# A minibinder against a Leptospira anti-sigma factor antagonist

The binder covered a mostly helical surface of an anti-sigma factor antagonist from Leptospira. Isoleucine, leucine and valine side chains lay there beside a threonine and serine at the start of one helix, and beside lysines and a glutamate on another.

Target sequence: MSGKERVVISLNYEVLNGDHENLRAFLNSHLEGSPSLVVLDLQEVQVLTSIALGALVAFANRLRSQGTRLETVNVSPKLLEIIKIVSLDQTLGIR

Starting binder, 63 residues in three helices: SDEERETIKELLRIFYERFVGDKENTEEAIEEIMEKIEGSKDARETLLIFLADLEEAEAKEEQ

Modelled complex:
């Protein structure tokens, strides 16, 4: 089945706090179907390190350069606070 | 406080250059962030905690 319209990537601390290259590979593995929309689901996390957030932003910028839409959902209020402080909420498509 | 401010700016510069990749807007973004935390100890502390892992990683590279 070629071409998924929408893909949801569920993030947890195991993948986010692990090796940076594993996180990058995990994210990129969801692009095999060439989706038109990618949704990052942060329901299971309440905090992110700067390096983890940086990896998500790099992924978001890659998607934007490819014309793929990105949304990020279920962001806790505390996590949203830091994302807005560093001015990356629009980059991540926070819903 | 001047030393803390410069440390935050340097870590933000590293963060933006490494992960965000828009060098043309990095300094403007840093100044905007510094304005957001001006006068807010709570926001400044939140930002420092967020940047702590990056600061630690930079220290290890100097070993």
């Amino acid at each position: 089945m070629s071409g998924k319209e929408r893909v949801v990537i569920s993030l947890n601390y195991e993948v986010l706090n692990g090796d940076h290259e594993n996180l990058r590979a995990f994210l990129n593995s969801h692009l095999e179907g060439s989706p038109s929309l990618v949704v990052l689901d942060l329901q299971e996390v309440q905090v992110l390190t700067s390096i983890a957030l940086g990896a998500l932003v790099a992924f978001a910028n890659r998607l934007r350069s490819q014309g793929t839409r990105l949304e990020t959902v279920n962001v806790s209020p505390k996590l949203l606070e830091i994302i807005k402080i560093v001015s990356l909420d629009q980059t991540l498509g926070i819903r | 406080s001047d030393e803390e401010r410069e440390t935050i700016k340097e870590l933000l510069r590293i963060f933006y250059e490494r992960f965000v990749g828009d060098k043309e807007n990095t300094e403007e973004a840093i100044e905007e962030i510094m304005e957001k935390i001006e006068g807010s100890k709570d926001a400044r502390e939140t930002l420092l905690i967020f940047l702590a892992d990056l600061e630690e990683a930079e220290a290890k590279e100097e070993q």

Every structure and effect on binding described here came from computation, not experiment. Each mutant was made from the best binder so far, called the parent sequence, and compared with it.

## Leucine 12 to lysine, glutamate 32 to glutamine, lysine 36 to isoleucine

This mutant was predicted to bind far worse, and could not be placed reliably on the target. In binder helix 2, Lys36 had hydrogen-bonded to target Ser87 and the Lys84 backbone, which an isoleucine side chain cannot do. Leu12 and Glu32 had made only glancing contacts, but their mutations may also have contributed.

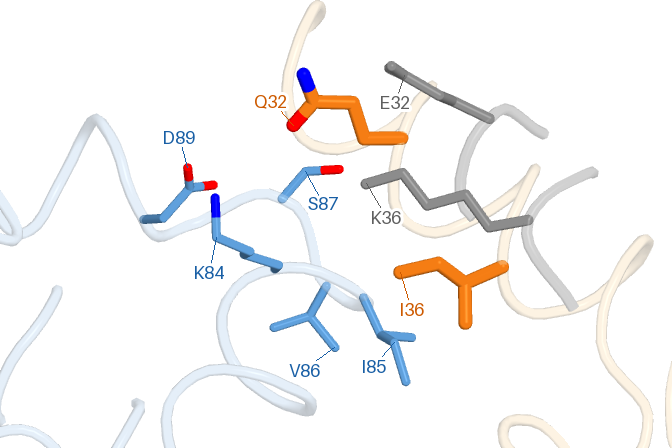
Lysine 36 to isoleucine and glutamate 32 to glutamine, overlaid on the parent pose near target Lys84, Ile85 and Ser87, with old side chains gray, new ones orange and target residues blue. Only one of the repeated predictions is pictured each time, with dashes for its possible hydrogen bonds; a bond that most other predictions lack is treated as absent in the text.

## Leucine 54 to threonine

Predicted affinity decreased with this mutation in helix 3. Leu54 had grazed target Ser50 and Ile51. Threonine formed hydrogen bonds to that serine, but binder Phe50 lost its packing against target Val86. The new bonds may not have repaid the cost of taking a hydroxyl out of water.

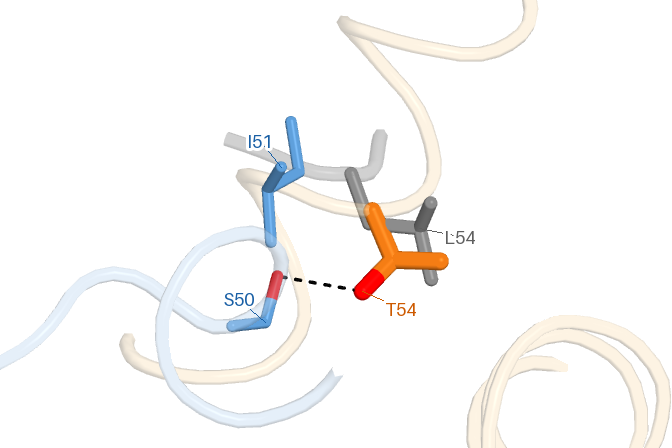
Leucine 54 to threonine beside target Ser50 and Ile51.

## Threonine 46 to leucine

The modelled interaction got stronger, and this mutant became the parent sequence. Thr46, in helix 3, had rested against target Ile82, whereas leucine reached target Lys78, Glu81 and Ile85. The longer nonpolar side chain probably suited both the isoleucine and the hydrocarbon stems of the charged residues.

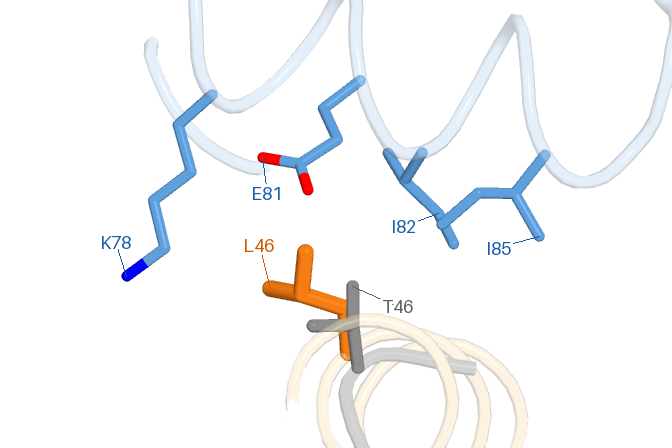
Threonine 46 to leucine among target Lys78, Glu81, Ile82 and Ile85.

## Phenylalanine 19 to tyrosine, lysine 36 to arginine, alanine 43 to isoleucine

Together these mutations were predicted to weaken binding greatly. Tyr19 in helix 1 still lay against target Ile51 and Gly54, and Ile43 in helix 3 against target Ile85. Arg36, however, lost lysine's hydrogen bonds to target Ser87 and the backbone of Lys84 and Ile85. Positive charge alone seemed insufficient there, although that mutation was not tested separately.

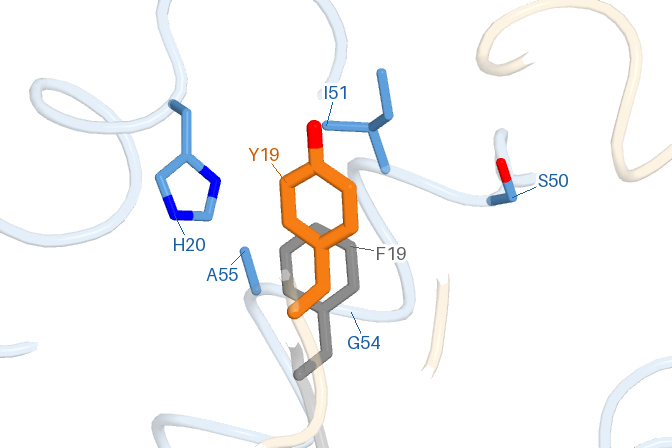
Phenylalanine 19 to tyrosine near target Ile51, Gly54 and Ala55.

## Leucine 47 to phenylalanine

The mutant was predicted to bind worse. The ring, on helix 3, extended leucine's contact with target Ile82 to Ile85 and Val86. Meanwhile binder Lys36 lost its hydrogen bonds to target Lys84 and Ser87, and binder Val20 its backbone bond to target Asn61. The extra bulk may have gained packing at the expense of polar geometry.

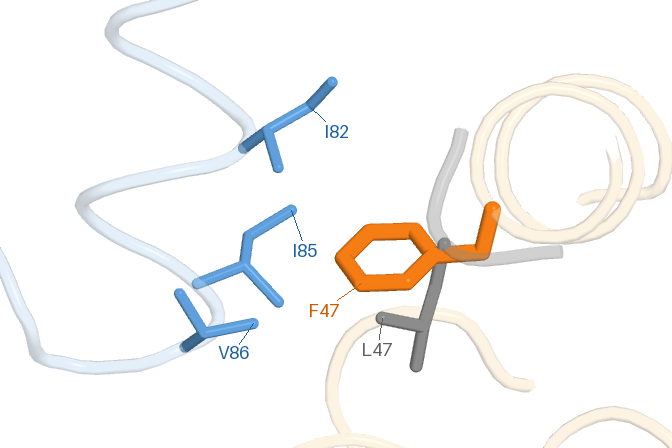
Leucine 47 to phenylalanine beside target Ile82, Ile85 and Val86.

## Valine 20 to asparagine, alanine 43 to valine, leucine 51 to phenylalanine

Predicted affinity was essentially unchanged, and the parent sequence was retained. Asn20, in helix 1, hydrogen-bonded to target Asn61 but gave up valine's contact with target Leu88. In helix 3, Val43 still met target Ile85, and Phe51 settled against target Ser50, which leucine had only brushed. Gains and losses, here and elsewhere, may have cancelled.

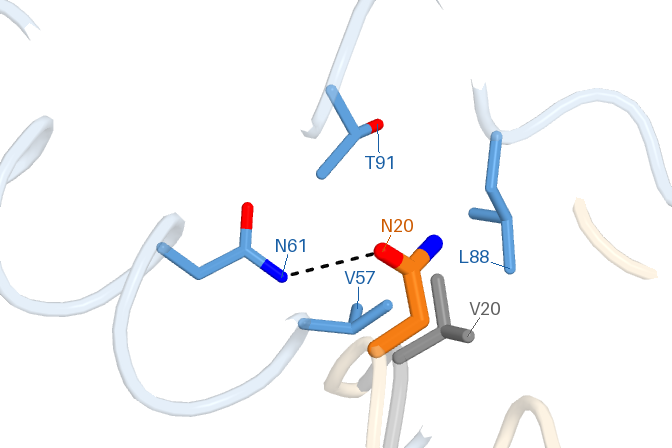
Valine 20 to asparagine near target Val57, Asn61 and Leu88.

## Valine 20 to phenylalanine, lysine 36 to leucine, phenylalanine 50 to histidine

The modelled interaction became far weaker, with no dependable arrangement of the complex. From helix 3, Phe50 had contacted target Thr49, Ser50, Leu53, Ile82 and Val86. Histidine was probably too polar for this largely hydrophobic site, and Leu36 could not supply lysine's hydrogen bonds. The effect of enlarging Val20 could not be separated.

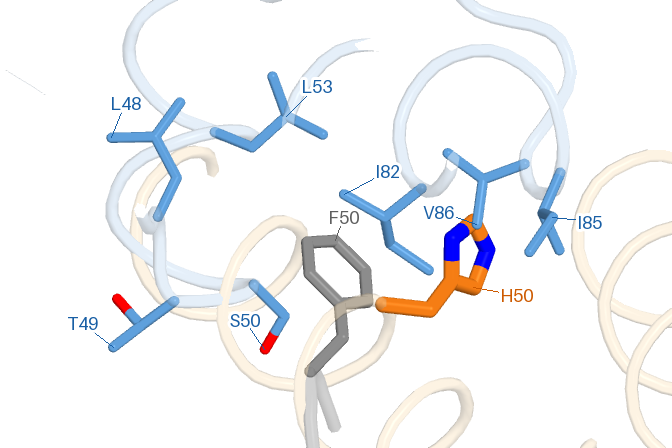
Phenylalanine 50 to histidine, overlaid on the parent pose near target Ser50, Leu53 and Ile82.

## Isoleucine 33 to asparagine, leucine 46 to tyrosine, aspartate 53 to phenylalanine

Predicted affinity decreased sharply, and the binder's position became uncertain. Asp53, in helix 3, had hydrogen-bonded to target Thr49 and Ser50 and to the backbone of Ser50 and Ile51. A carboxylate suits the exposed amide groups at the start of a helix, and phenylalanine offers no equivalent. Making Ile33 polar and enlarging Leu46 may also have disturbed packing around target Ile85.

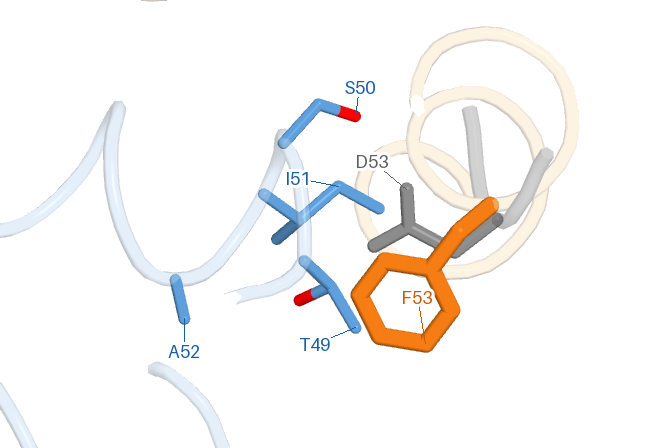
Aspartate 53 to phenylalanine, overlaid on the parent pose beside target Thr49, Ser50 and Ile51.

## Phenylalanine 15 to lysine, leucine 46 to proline, phenylalanine 50 to leucine

This combination was predicted to bind much worse, and yielded no trustworthy complex. It removed two aromatic rings from the interface, including that of Phe15 in helix 1, which had covered target Ser50, Gly54 and Leu88. Proline, lacking a backbone amide hydrogen, may also have distorted helix 3.

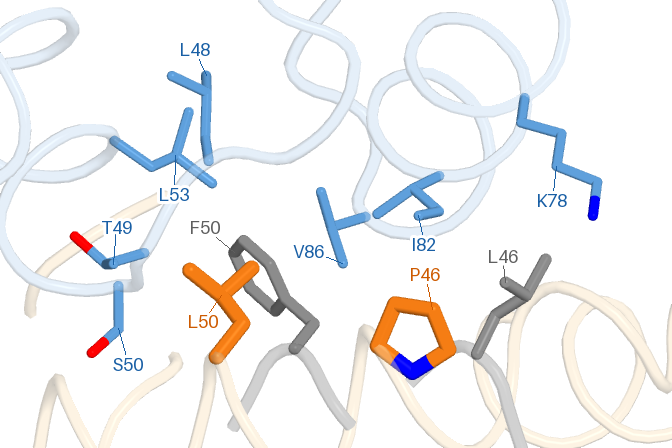
Phenylalanine 50 to leucine and leucine 46 to proline near target Ser50, Leu53, Lys78 and Ile82.

## Phenylalanine 15 to glutamine

On its own, this mutation was predicted to weaken binding severely. No reliable placement emerged, so glutamine's contacts were unknown. A flexible polar chain presumably could not replace the flat ring over target Gly54, where the absence of a side chain lets a partner approach closely.

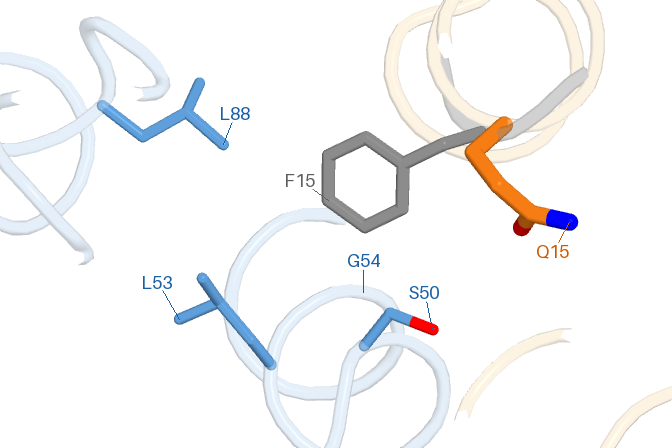
Phenylalanine 15 to glutamine, overlaid on the parent pose near target Ser50, Gly54 and Leu88.

## Phenylalanine 15 to leucine, isoleucine 33 to valine, isoleucine 37 to tyrosine

A large decrease in predicted affinity followed, again without a credible binding mode. Leu15 kept hydrophobic character but lacked the ring. In helix 2, Val33 shortened a side chain that had met target Ile85 and Val86, while Tyr37 enlarged one that had just reached Ile85. Any of these changes in shape could have been responsible.

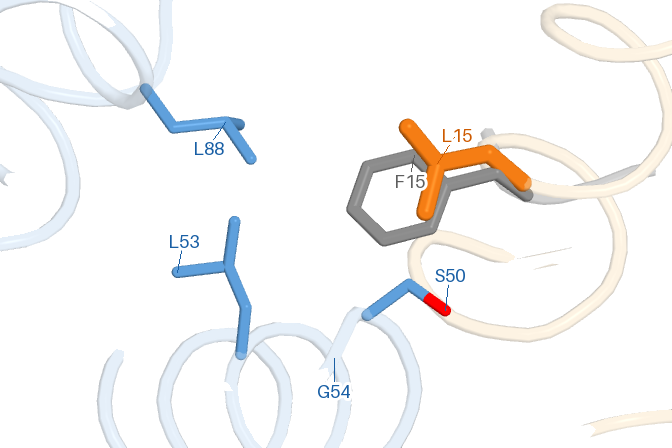
Phenylalanine 15 to leucine near target Ser50, Leu53, Gly54 and Leu88.

## Alanine 43 to lysine, leucine 51 to phenylalanine, alanine 57 to glutamate

These helix 3 mutations were predicted to strengthen binding, and all were carried forward. Lys43 kept alanine's contact with target Ile85, Phe51 pressed against target Ser50, and Glu57, like alanine, hardly reached target Ile51. Binder Leu46 and Leu47 gained packing on target Ile82 and Ile85 respectively, although Phe50 lost a hydrogen bond and its contact with target Val86. Similar gains had accompanied Phe51 in the earlier neutral mutant, so the contacts did not fully explain the result.

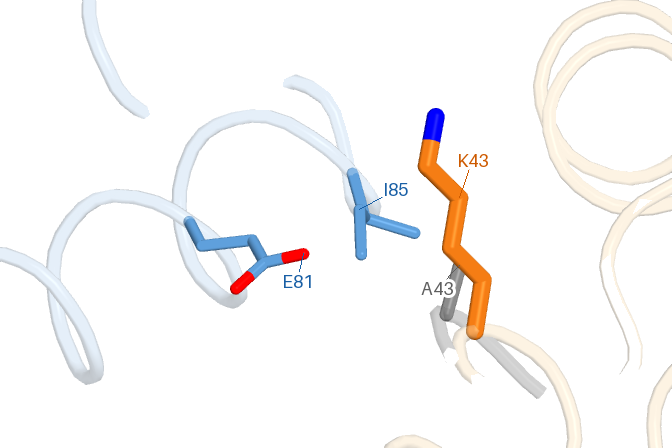
Alanine 43 to lysine beside target Glu81 and Ile85.

## Phenylalanine 50 to histidine

The modelled interaction got much weaker. His50 hydrogen-bonded to the backbone of target Leu48 and still touched Ser50 and Ile82, but lost phenylalanine's packing on target Thr49 and Leu53 and its backbone bond to Ser50. This isolated mutation suggested that a new polar bond could not replace the fit of the larger nonpolar ring.

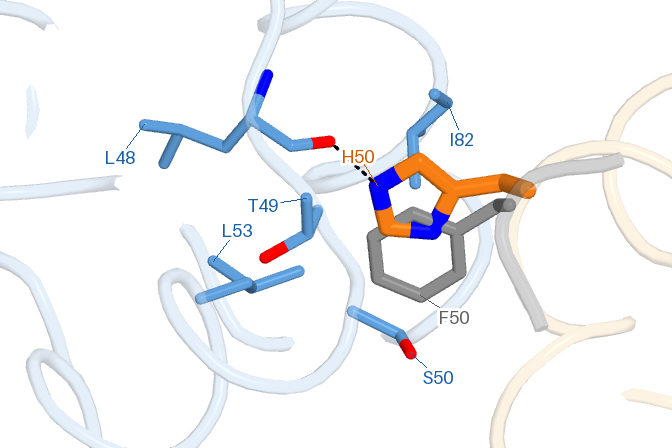
Phenylalanine 50 to histidine among target Leu48, Ser50, Leu53 and Ile82.

## Arginine 5 to glutamate, phenylalanine 15 to histidine, aspartate 42 to arginine

Predicted affinity increased, and all three mutations entered the parent sequence. Arg42, in helix 3, formed a salt bridge with target Glu81. Aspartate had made no stable contact in the parent and had placed a like charge near that glutamate in the starting binder.

His15 gave up packing on target Gly54 and Leu88 but stayed against Ser50 and hydrogen-bonded to its backbone. Unlike lysine, glutamine and leucine, it preserved a flat ring, perhaps explaining its tolerance. Position 5, in helix 1, had no lasting target contact before or after. No mutation could be credited individually.

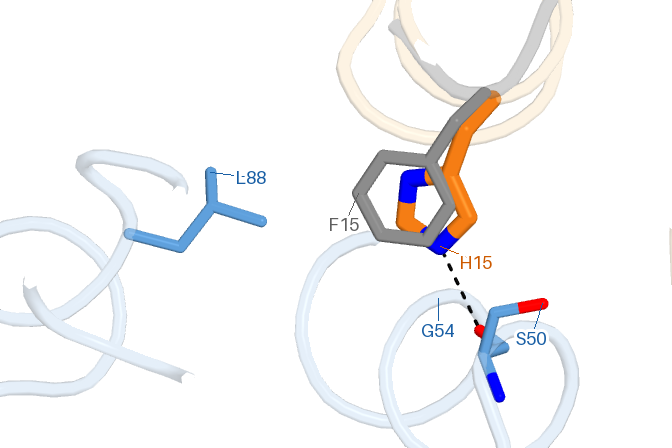
Phenylalanine 15 to histidine near target Ser50, Gly54 and Leu88.

## Phenylalanine 19 to leucine, glutamate 24 to glycine, isoleucine 33 to threonine

The mutant was predicted to bind far worse and had no well-defined position on the target. Phe19 had covered target Ile51 and Gly54, and Ile33 target Ile85 and Val86, so smaller replacements probably eroded both patches. Glu24 had made no persistent contact, but glycine may have loosened helix 2.

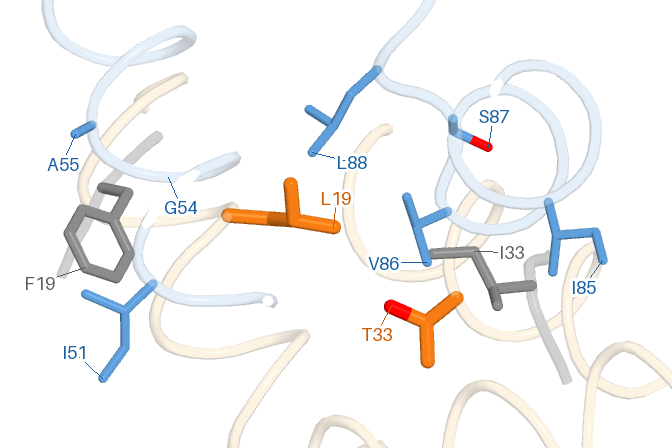
Phenylalanine 19 to leucine and isoleucine 33 to threonine, overlaid on the parent pose near target Ile51, Gly54, Ile85 and Val86.

## Aspartate 2 to arginine, phenylalanine 19 to leucine, lysine 60 to arginine

Predicted affinity decreased steeply. The binder shifted, with Leu19 meeting target Ser50, Leu53 and Leu88 instead of Ile51 and Gly54. Binder His15 lost its hold on target Ser50, and Val20 its bond to target Asn61. Near the binder's ends, Arg2 made no stable contact and Arg60 only skimmed target Asn17, leaving the lost ring as the likeliest, though unproven, cause.

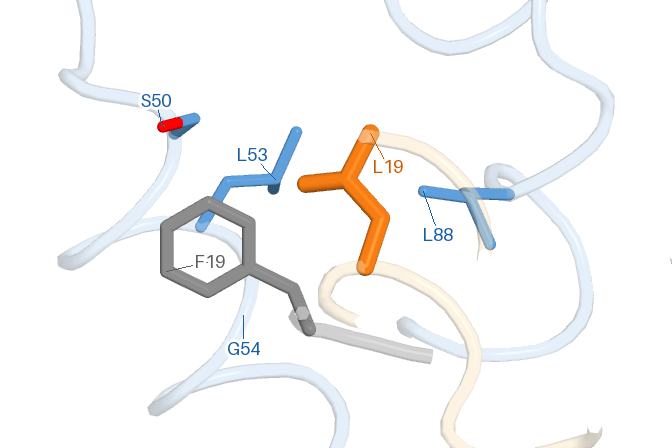
Phenylalanine 19 to leucine, with the parent overlaid on the new pose near target Ser50, Leu53 and Leu88.

## What the target wants from a binder

The best design combined arginine 5 to glutamate, phenylalanine 15 to histidine, aspartate 42 to arginine, alanine 43 to lysine, threonine 46 to leucine, leucine 51 to phenylalanine and alanine 57 to glutamate. It was predicted to bind far better than the starting binder, with a confidently modelled interface.

Final sequence: SDEEEETIKELLRIHYERFVGDKENTEEAIEEIMEKIEGSKRKRELLLIFFADLEEEEAKEEQ

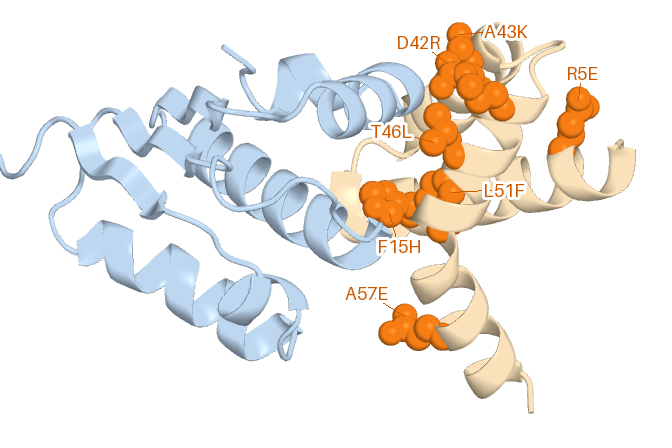
The whole final complex, with the target pale blue, the binder pale orange and the mutated side chains as orange spheres.

Around target Ser50 to Gly54, the predictions favored rings on the binder: phenylalanine at 19 and 50, and histidine or phenylalanine at 15. Beside them, binder Asp53 supplied a carboxylate to the start of the target helix. Along target Lys78 to Ser87, they favored aliphatic packing from Ile33, Leu46 and Leu47, hydrogen bonds from Lys36, and probably a positive charge at 42 facing target Glu81. Binder Lys43 and Phe51 also lay against the target, while Tyr16, never varied, bonded to the target's Val86 backbone.

Single mutations argued against glutamine at 15, histidine at 50, phenylalanine at 47 and threonine at 54. Combined mutations cautioned, less conclusively, against replacing binder Phe19, Ile33, Lys36 or Asp53. Overall, the predictions favored adding packing and complementary charge while keeping the central rings and hydrogen bonds in place.